The starting design is a 64-residue minibinder that rests two helices against its target, a bacterial HIT domain-containing protein.

Starting binder: SRERRERRIEELKKEILDNIVEMHRRGIEVLEGDRATAVYMDALLRGTLEAFEEAYEYARALLQ

Target: MTDCIFCKIAAREIPSEIIYEDETHVAFLDINPTTEGMTVVVTKEHYDSDFYSNNNEIVTAAITAAQNIAELLKVKLGCERVLTRIEGLEVNHLHIKLYPFYTNPGIPSVEEIKEIADKIRS

Co-folded model of the target and the binder:
Amino acid sequence: MTDCIFCKIAAREIPSEIIYEDETHVAFLDINPTTEGMTVVVTKEHYDSDFYSNNNEIVTAAITAAQNIAELLKVKLGCERVLTRIEGLEVNHLHIKLYPFYTNPGIPSVEEIKEIADKIRS
Amino acid sequence: SRERRERRIEELKKEILDNIVEMHRRGIEVLEGDRATAVYMDALLRGTLEAFEEAYEYARALLQ
């Protein structure tokens, strides 16, 4: 889908700080984070953003990917837990937002996002 | 009208994305392309014609 930003990110047409990729999913750091390591998990294929209207296999695979990525965030960033939001109102492409939770949070700048991505990849 | 406004928003989305892709294809202003992406993602959250017009002008100005 040429007019979907998440499709373009998954296809590497728009650069992002990708921290996870498998056969069906990509996860990248949100460029406007509200918490350190805020992550968007997207399907590589374009599915409707109304999460529970999707096929059970698609829903299950997305949640499984998000669970694996949340554990990666906990291990690499040392957050206490990872909060999850599934909204889909702003971009019509199936996605899950992950929010690492800290007791003393900072909000990273765009420049800091690359450093955070390196930390997760390490 | 609502329909006219929504059609204009969809036109702007396409143009903004094309401009952002072109910025990154040129490879010149990676940090500026990231900022253009951030402005566009913010417009998606706000959802108003005015927000998309601002994002369009921002991305277009960077390509000059």

On the binder's first helix, Leu17, Ile20, Val21 and His24 lie along the target's stretch from Asp3 to Pro15. On the second, Asp34, Thr37 and Ala38 gather around target Ile31, Tyr40 and Met41 meet target Ile5, and Leu45 reaches target Glu90. All structures and effects on binding here come from computational prediction rather than measurement. Each trial edits the incumbent, the best binder so far, and is compared with it.

Binder Ala38 sits against target Ile31 and makes a backbone hydrogen bond to target Asn32. Does p.Ala38Met tend to improve or spoil binding?

It is predicted to spoil it, so the starting design remains the incumbent. The variant has no reliable bound arrangement, which suggests that a long side chain does not fit where the backbone comes so close to the target.

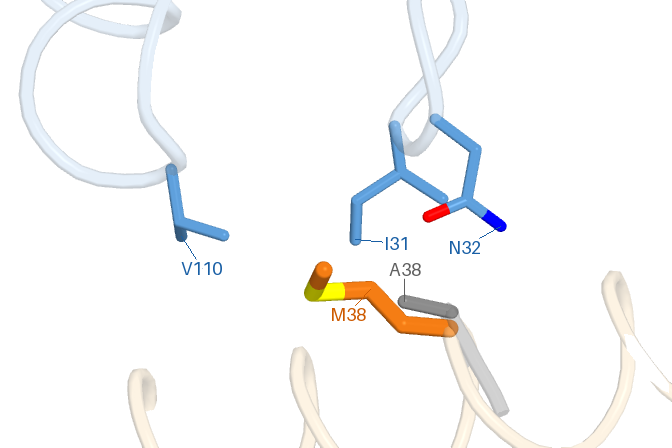
The p.Ala38Met edit is shown with the old side chain in gray, the new one in orange, and target Ile31, Asn32 and Val110 in blue. These views use one predicted model apiece and draw its polar contacts as dashes; the text counts only contacts that most of the models share.

Binder Ile20, on the first helix, touches target Ile14. Does binding rise after p.Ile20Leu?

Yes, predicted binding rises, and the edit is kept. Leucine still touches target Ile14, while binder His24 gains target Glu13 and binder Met41 replaces Thr37 against target Ile31. Moving the side chain's branch away from the backbone may let the helices settle more comfortably.

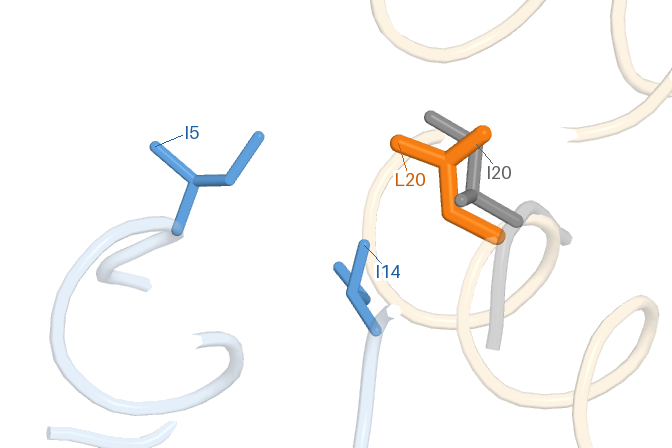
The p.Ile20Leu edit is shown beside target Ile5 and Ile14.

Binder Val21 nestles against target Lys8 and Ile14. How would you rate p.Val21Glu as a change to binding?

Very harmful, according to the prediction, and the incumbent stays. No dependable pose emerges. Although glutamate could in principle pair with the lysine, the cost of placing a charge against hydrophobic target Ile14 probably dominates.

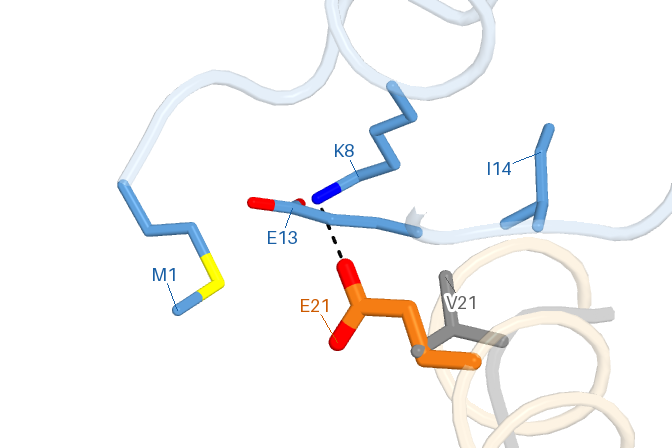
The p.Val21Glu edit appears with target Lys8, Glu13 and Ile14.

Binder Asp34, on the second helix, contacts only target Ile31. Should p.Asp34Tyr be avoided?

No, it boosts predicted binding and joins the incumbent. Tyrosine keeps target Ile31, adds target Pro15, Ser16, Glu17, Val110 and Ile113, and hydrogen-bonds to that glutamate. Binder Met41 shifts from target Ile31 to Val91. The ring likely fills a largely nonpolar hollow that the short, charged aspartate cannot.

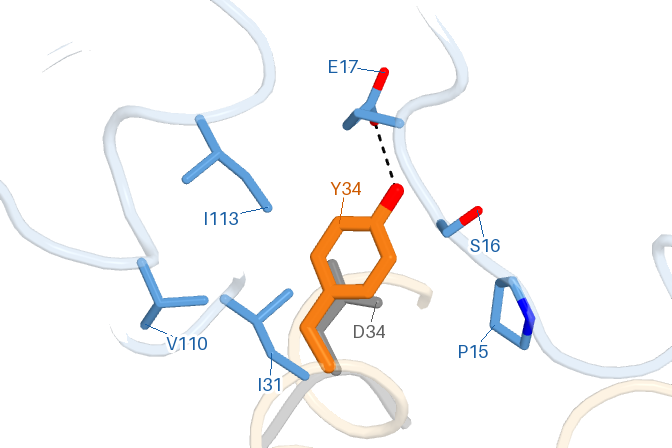
The p.Asp34Tyr edit is drawn among target Pro15, Ser16, Glu17, Ile31, Val110 and Ile113.

Binder Val21 still lies against target Lys8 and Ile14. Does p.Val21Trp reduce binding?

Yes, modelled binding falls sharply, and valine stays. The variant cannot be placed on the target with confidence. Tryptophan is hydrophobic but far bulkier, so this site appears to restrict size as well as charge.

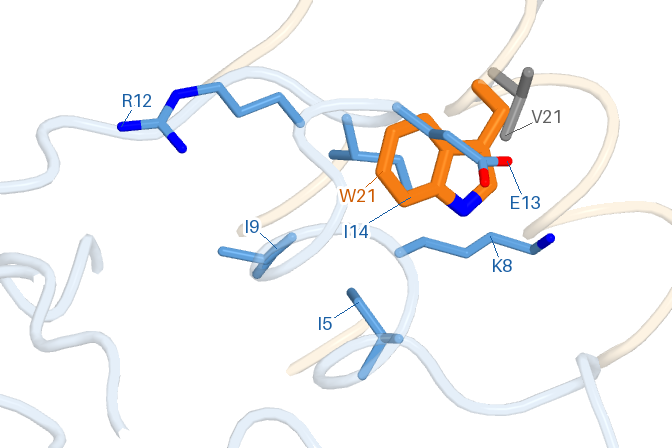
The p.Val21Trp variant is laid onto the earlier design's pose near target Ile5, Lys8, Ile9 and Ile14.

Binder His24 touches target Glu13 and Pro15 and hydrogen-bonds to the backbone of target Arg12, while binder Ala38 meets target Ile31 and Asn32. True or false: with p.His24Lys and p.Ala38Asn, the binder no longer binds as well as the incumbent?

True, it is predicted to bind far less well, and neither edit is kept. There is no trustworthy pose to inspect. Loss of the histidine ring or crowding at binder position 38 could be responsible, but the trial does not separate them.

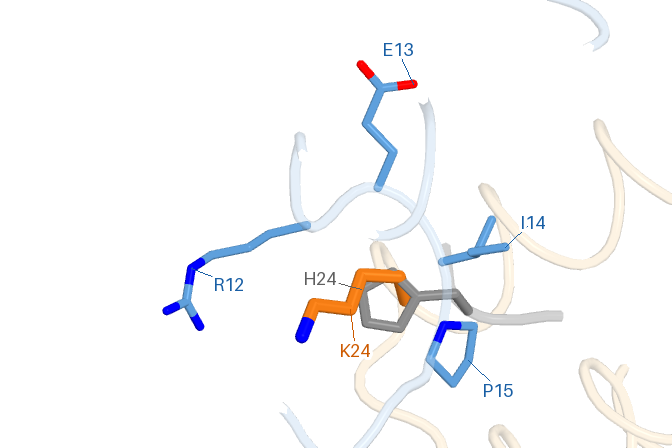
The p.His24Lys edit is shown with target Arg12, Glu13, Ile14 and Pro15.

Binder Leu31 leans on target Val110 and Glu111, and binder Tyr34 spans target Pro15 to Glu17, Ile31, Val110 and Ile113. Do p.Leu31Ser and p.Tyr34Trp together tend to improve or spoil binding?

They spoil predicted binding badly, and both are dropped. Serine only grazes target Lys114. Tryptophan loses target Pro15 and Glu17, hydrogen bond included, and other contacts rearrange, with binder Val21 leaving target Ile14. Losing leucine's nonpolar surface, tyrosine's hydroxyl or both may explain the fall.

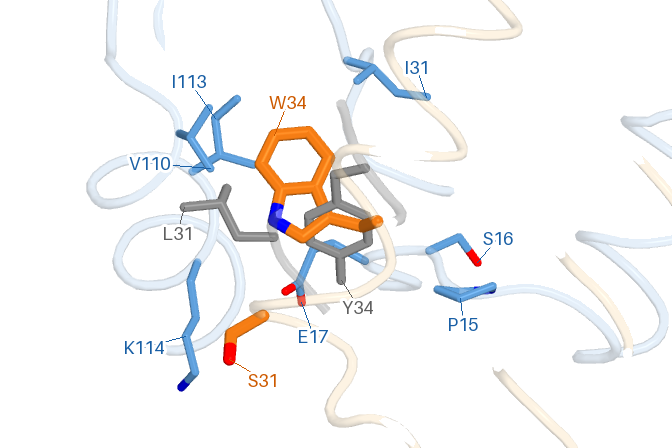
The p.Tyr34Trp and p.Leu31Ser edits appear with target Pro15, Glu17, Ile31, Val110, Ile113 and Lys114.

Binder Val21 contacts target Lys8 and Ile14, whereas binder Leu44 just brushes target Ile5, Glu90 and Val91. Does binding rise after p.Val21Ile and p.Leu44Arg?

No, computed binding falls steeply, and the incumbent stands. No convincing complex is predicted. Even one extra carbon might crowd binder position 21, or arginine might sit poorly beside the target's nonpolar residues, but neither edit can be blamed alone.

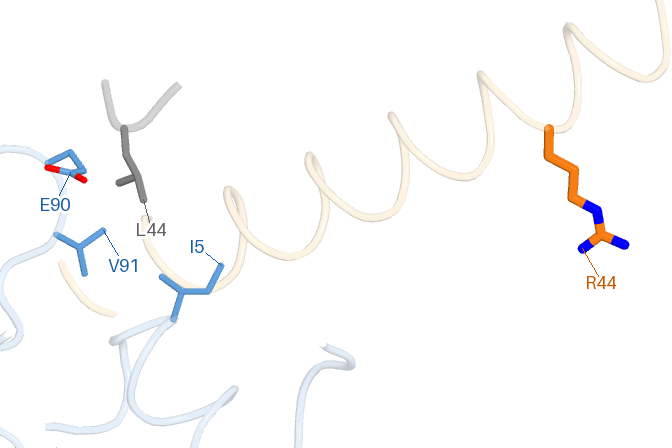
The p.Leu44Arg edit is overlaid on the earlier design's pose beside target Ile5, Glu90 and Val91.

On the second helix, binder Val30 has no consistent target contact, and binder Asp42 scarcely reaches target Asn32. How would you rate p.Val30Leu with p.Asp42Arg?

Beneficial, by prediction, and both are carried forward. Leucine reaches target Pro15, while arginine lies against target Asn32 and hydrogen-bonds to it. Each longer side chain seems to bridge a gap, though their shares of the gain are unknown.

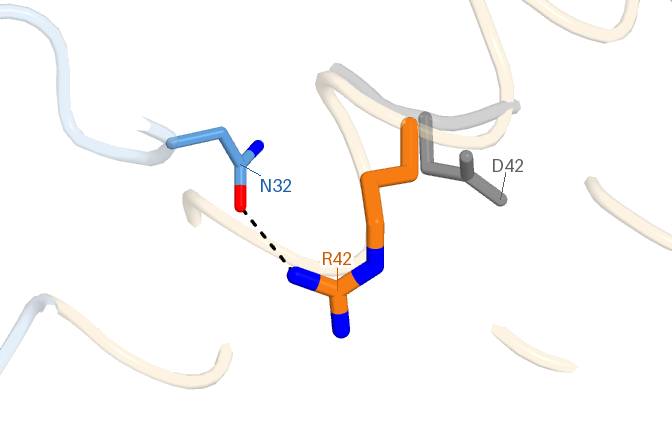
The p.Asp42Arg edit is shown next to target Asn32.

Binder His24 rests on target Glu13 and Pro15. Should p.His24Met be avoided?

Yes, predicted binding drops greatly, so histidine stays. Methionine keeps both partners and adds target Ile14. Despite some gains elsewhere, binder Leu17, Val21 and Tyr34 lose target Cys4, Ile14 and Ile113, respectively. A polar ring may seat this target loop better than a flexible chain, although the contacts do not fully explain so large a drop.

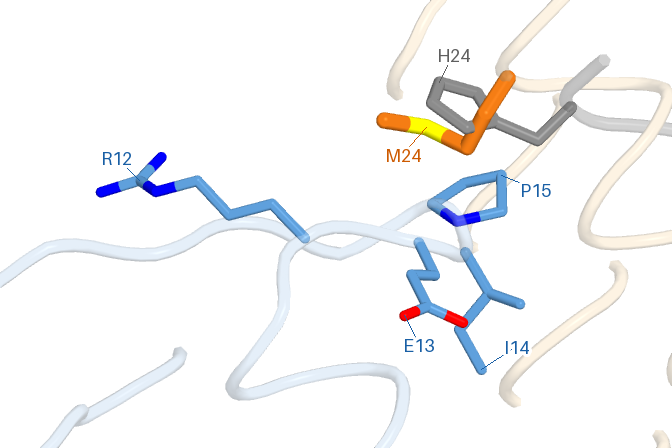
The p.His24Met edit is drawn beside target Arg12, Glu13, Ile14 and Pro15.

Binder Arg42 touches and hydrogen-bonds to target Asn32. Does p.Arg42Glu reduce binding?

Yes, it greatly reduces expected binding, and arginine is retained. The variant's placement is uncertain. Glutamate cannot donate hydrogen bonds as arginine does, and it may carry its negative charge closer to target Asp30 than the shorter starting aspartate does.

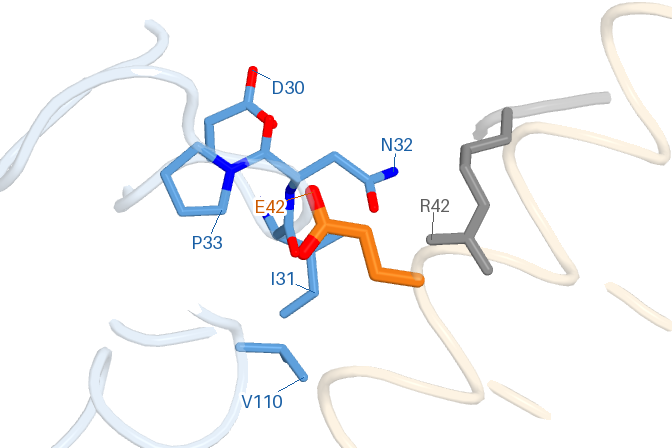
The p.Arg42Glu variant is superimposed on the earlier design's pose near target Asp30, Ile31, Asn32 and Pro33.

Binder Ala38 adjoins target Ile31 and Asn32, and binder Leu44 skims target Ile5, Glu90 and Val91. True or false: with p.Ala38Val and p.Leu44Glu, binding falls short of the incumbent's?

True, it is predicted to fall far short, and both edits are discarded. No reliable pose is found. Crowding by the branched valine would agree with the methionine result at binder position 38, but repulsion between the new glutamate and target Glu90 is also plausible.

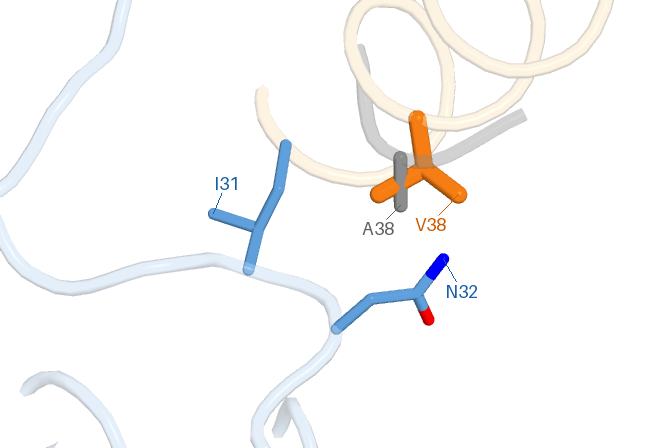
The p.Ala38Val edit appears with target Ile31 and Asn32.

Binder Leu30 lies against target Pro15. Does p.Leu30Tyr tend to improve or spoil binding?

It severely spoils modelled binding, so leucine remains. The new tyrosine keeps target Pro15 and hydrogen-bonds to target Glu17, but binder Tyr34 loses its own bond to that glutamate. The two tyrosines may compete for one partner, with the new contact displacing a more useful one.

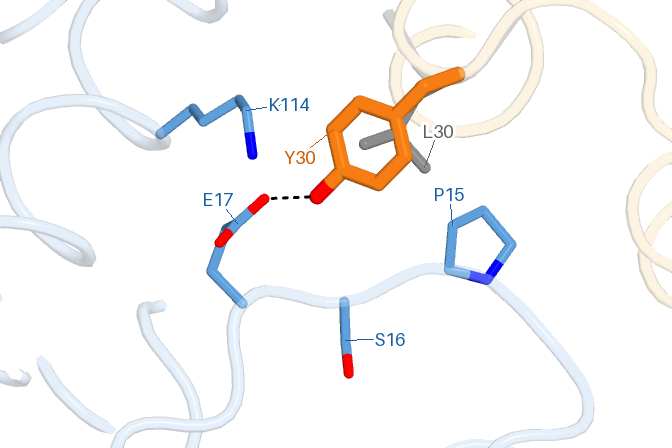
The p.Leu30Tyr edit is shown with target Pro15, Ser16, Glu17 and Lys114.

Binder Leu44 makes only glancing contact with target Ile5, Glu90 and Val91. Does binding rise after p.Leu44Val?

No, predicted binding stays about flat, and the incumbent is unchanged. Valine settles against target Glu90, binder Val21 gains target Glu13, and binder Met41 loses target Phe6. These shifts may roughly cancel.

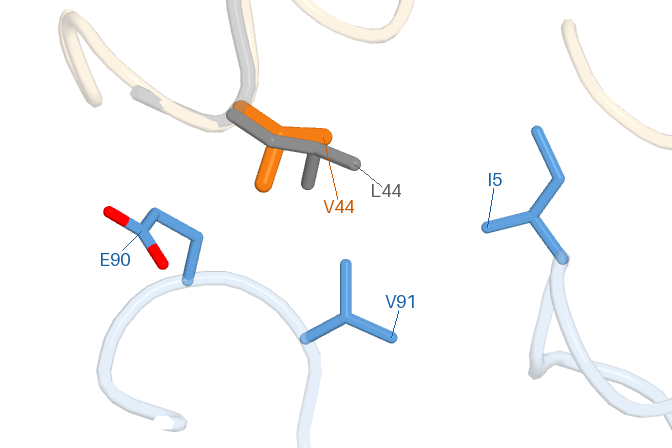
The p.Leu44Val edit is drawn near target Ile5, Glu90 and Val91.

Binder Gly33, within the second helix, makes no lasting contact with the target. How would you rate p.Gly33Ile?

Beneficial, the prediction says, and it enters the incumbent. Isoleucine reaches target Pro15, while binder His24 loses target Glu13. Covering more of the proline ring probably helps, and replacing a flexible glycine may also steady the helix.

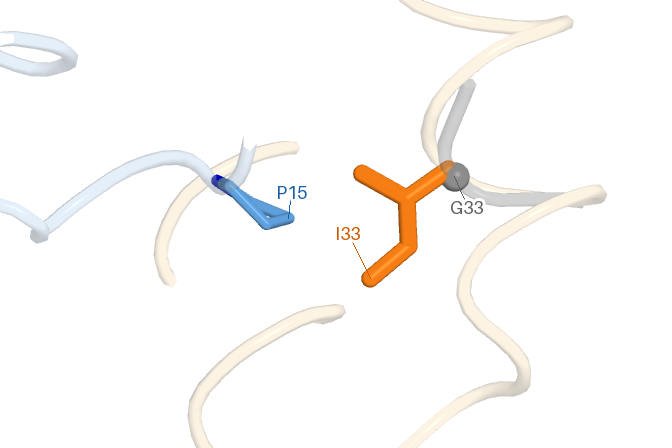
The p.Gly33Ile edit appears beside target Pro15.

Binder Glu10, on the first helix, has no regular partner on the target. Should p.Glu10Asn be avoided?

Not necessarily; it is predicted to be about neutral, though the incumbent keeps glutamate. Asparagine finds no regular partner either, presumably because the position lies outside the interface.

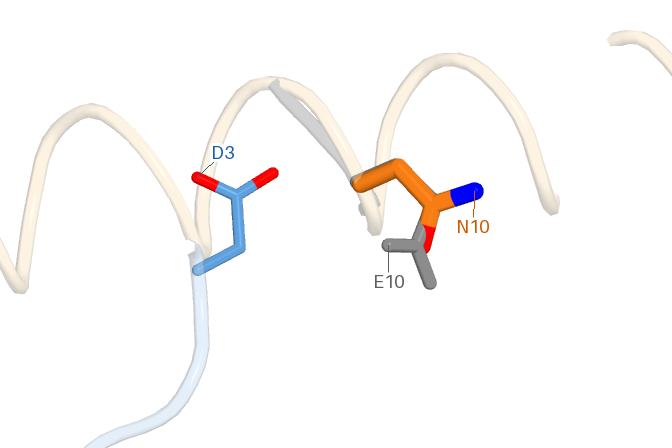
The p.Glu10Asn edit is shown with target Asp3.

Binder Arg35 forms a salt bridge with target Glu111. Does p.Arg35Asn reduce binding?

No, computed binding roughly holds, and without a gain the edit is not adopted. Asparagine gives up the bridge and only grazes target Val110. The charge pair may be worth little because water competes for both partners.

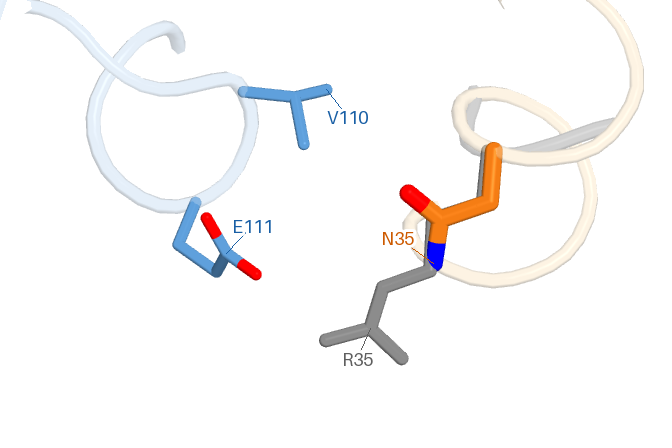
The p.Arg35Asn edit is drawn with target Val110 and Glu111.

The best design overall carries p.Ile20Leu, p.Val30Leu, p.Gly33Ile, p.Asp34Tyr and p.Asp42Arg. It is predicted to bind far better than the starting design, with a confidently modelled interface.

Its sequence is: SRERRERRIEELKKEILDNLVEMHRRGIELLEIYRATAVYMRALLRGTLEAFEEAYEYARALLQ

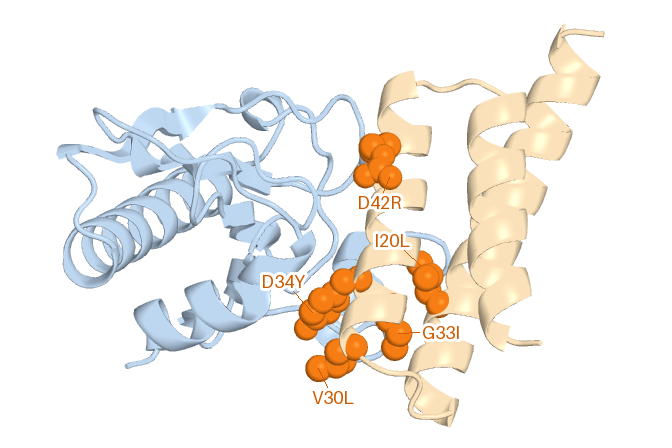
The whole final complex is shown with the target in pale blue, the binder in pale orange, and side chains that differ from the start as orange spheres.

For this target, the predictions favor closely fitted nonpolar side chains over its Ile5, Ile14, Pro15 and Ile31, supported by well-placed hydrogen bonds. On the binder's first helix, that means leucine at 20 and a compact valine at 21 against target Ile14, with histidine at 24 beside target Pro15. On the second, they favor aliphatic side chains at 30 and 33 around that proline, tyrosine at 34 bonded to target Glu17, a small alanine at 38, and arginine at 42 reaching target Asn32, although the gains at 30 and 42 are seen only together. Binder Leu17, Leu31, Thr37, Tyr40, Met41 and Leu45 also line the interface, but none is tested alone. Binder positions 10, 35 and 44 each tolerate the one edit tried there in isolation.

The predictions argue against negative charge or great bulk at binder position 21, methionine at 24, a long side chain at 38, glutamate at 42, and a tyrosine at 30 that may take target Glu17 away from binder Tyr34.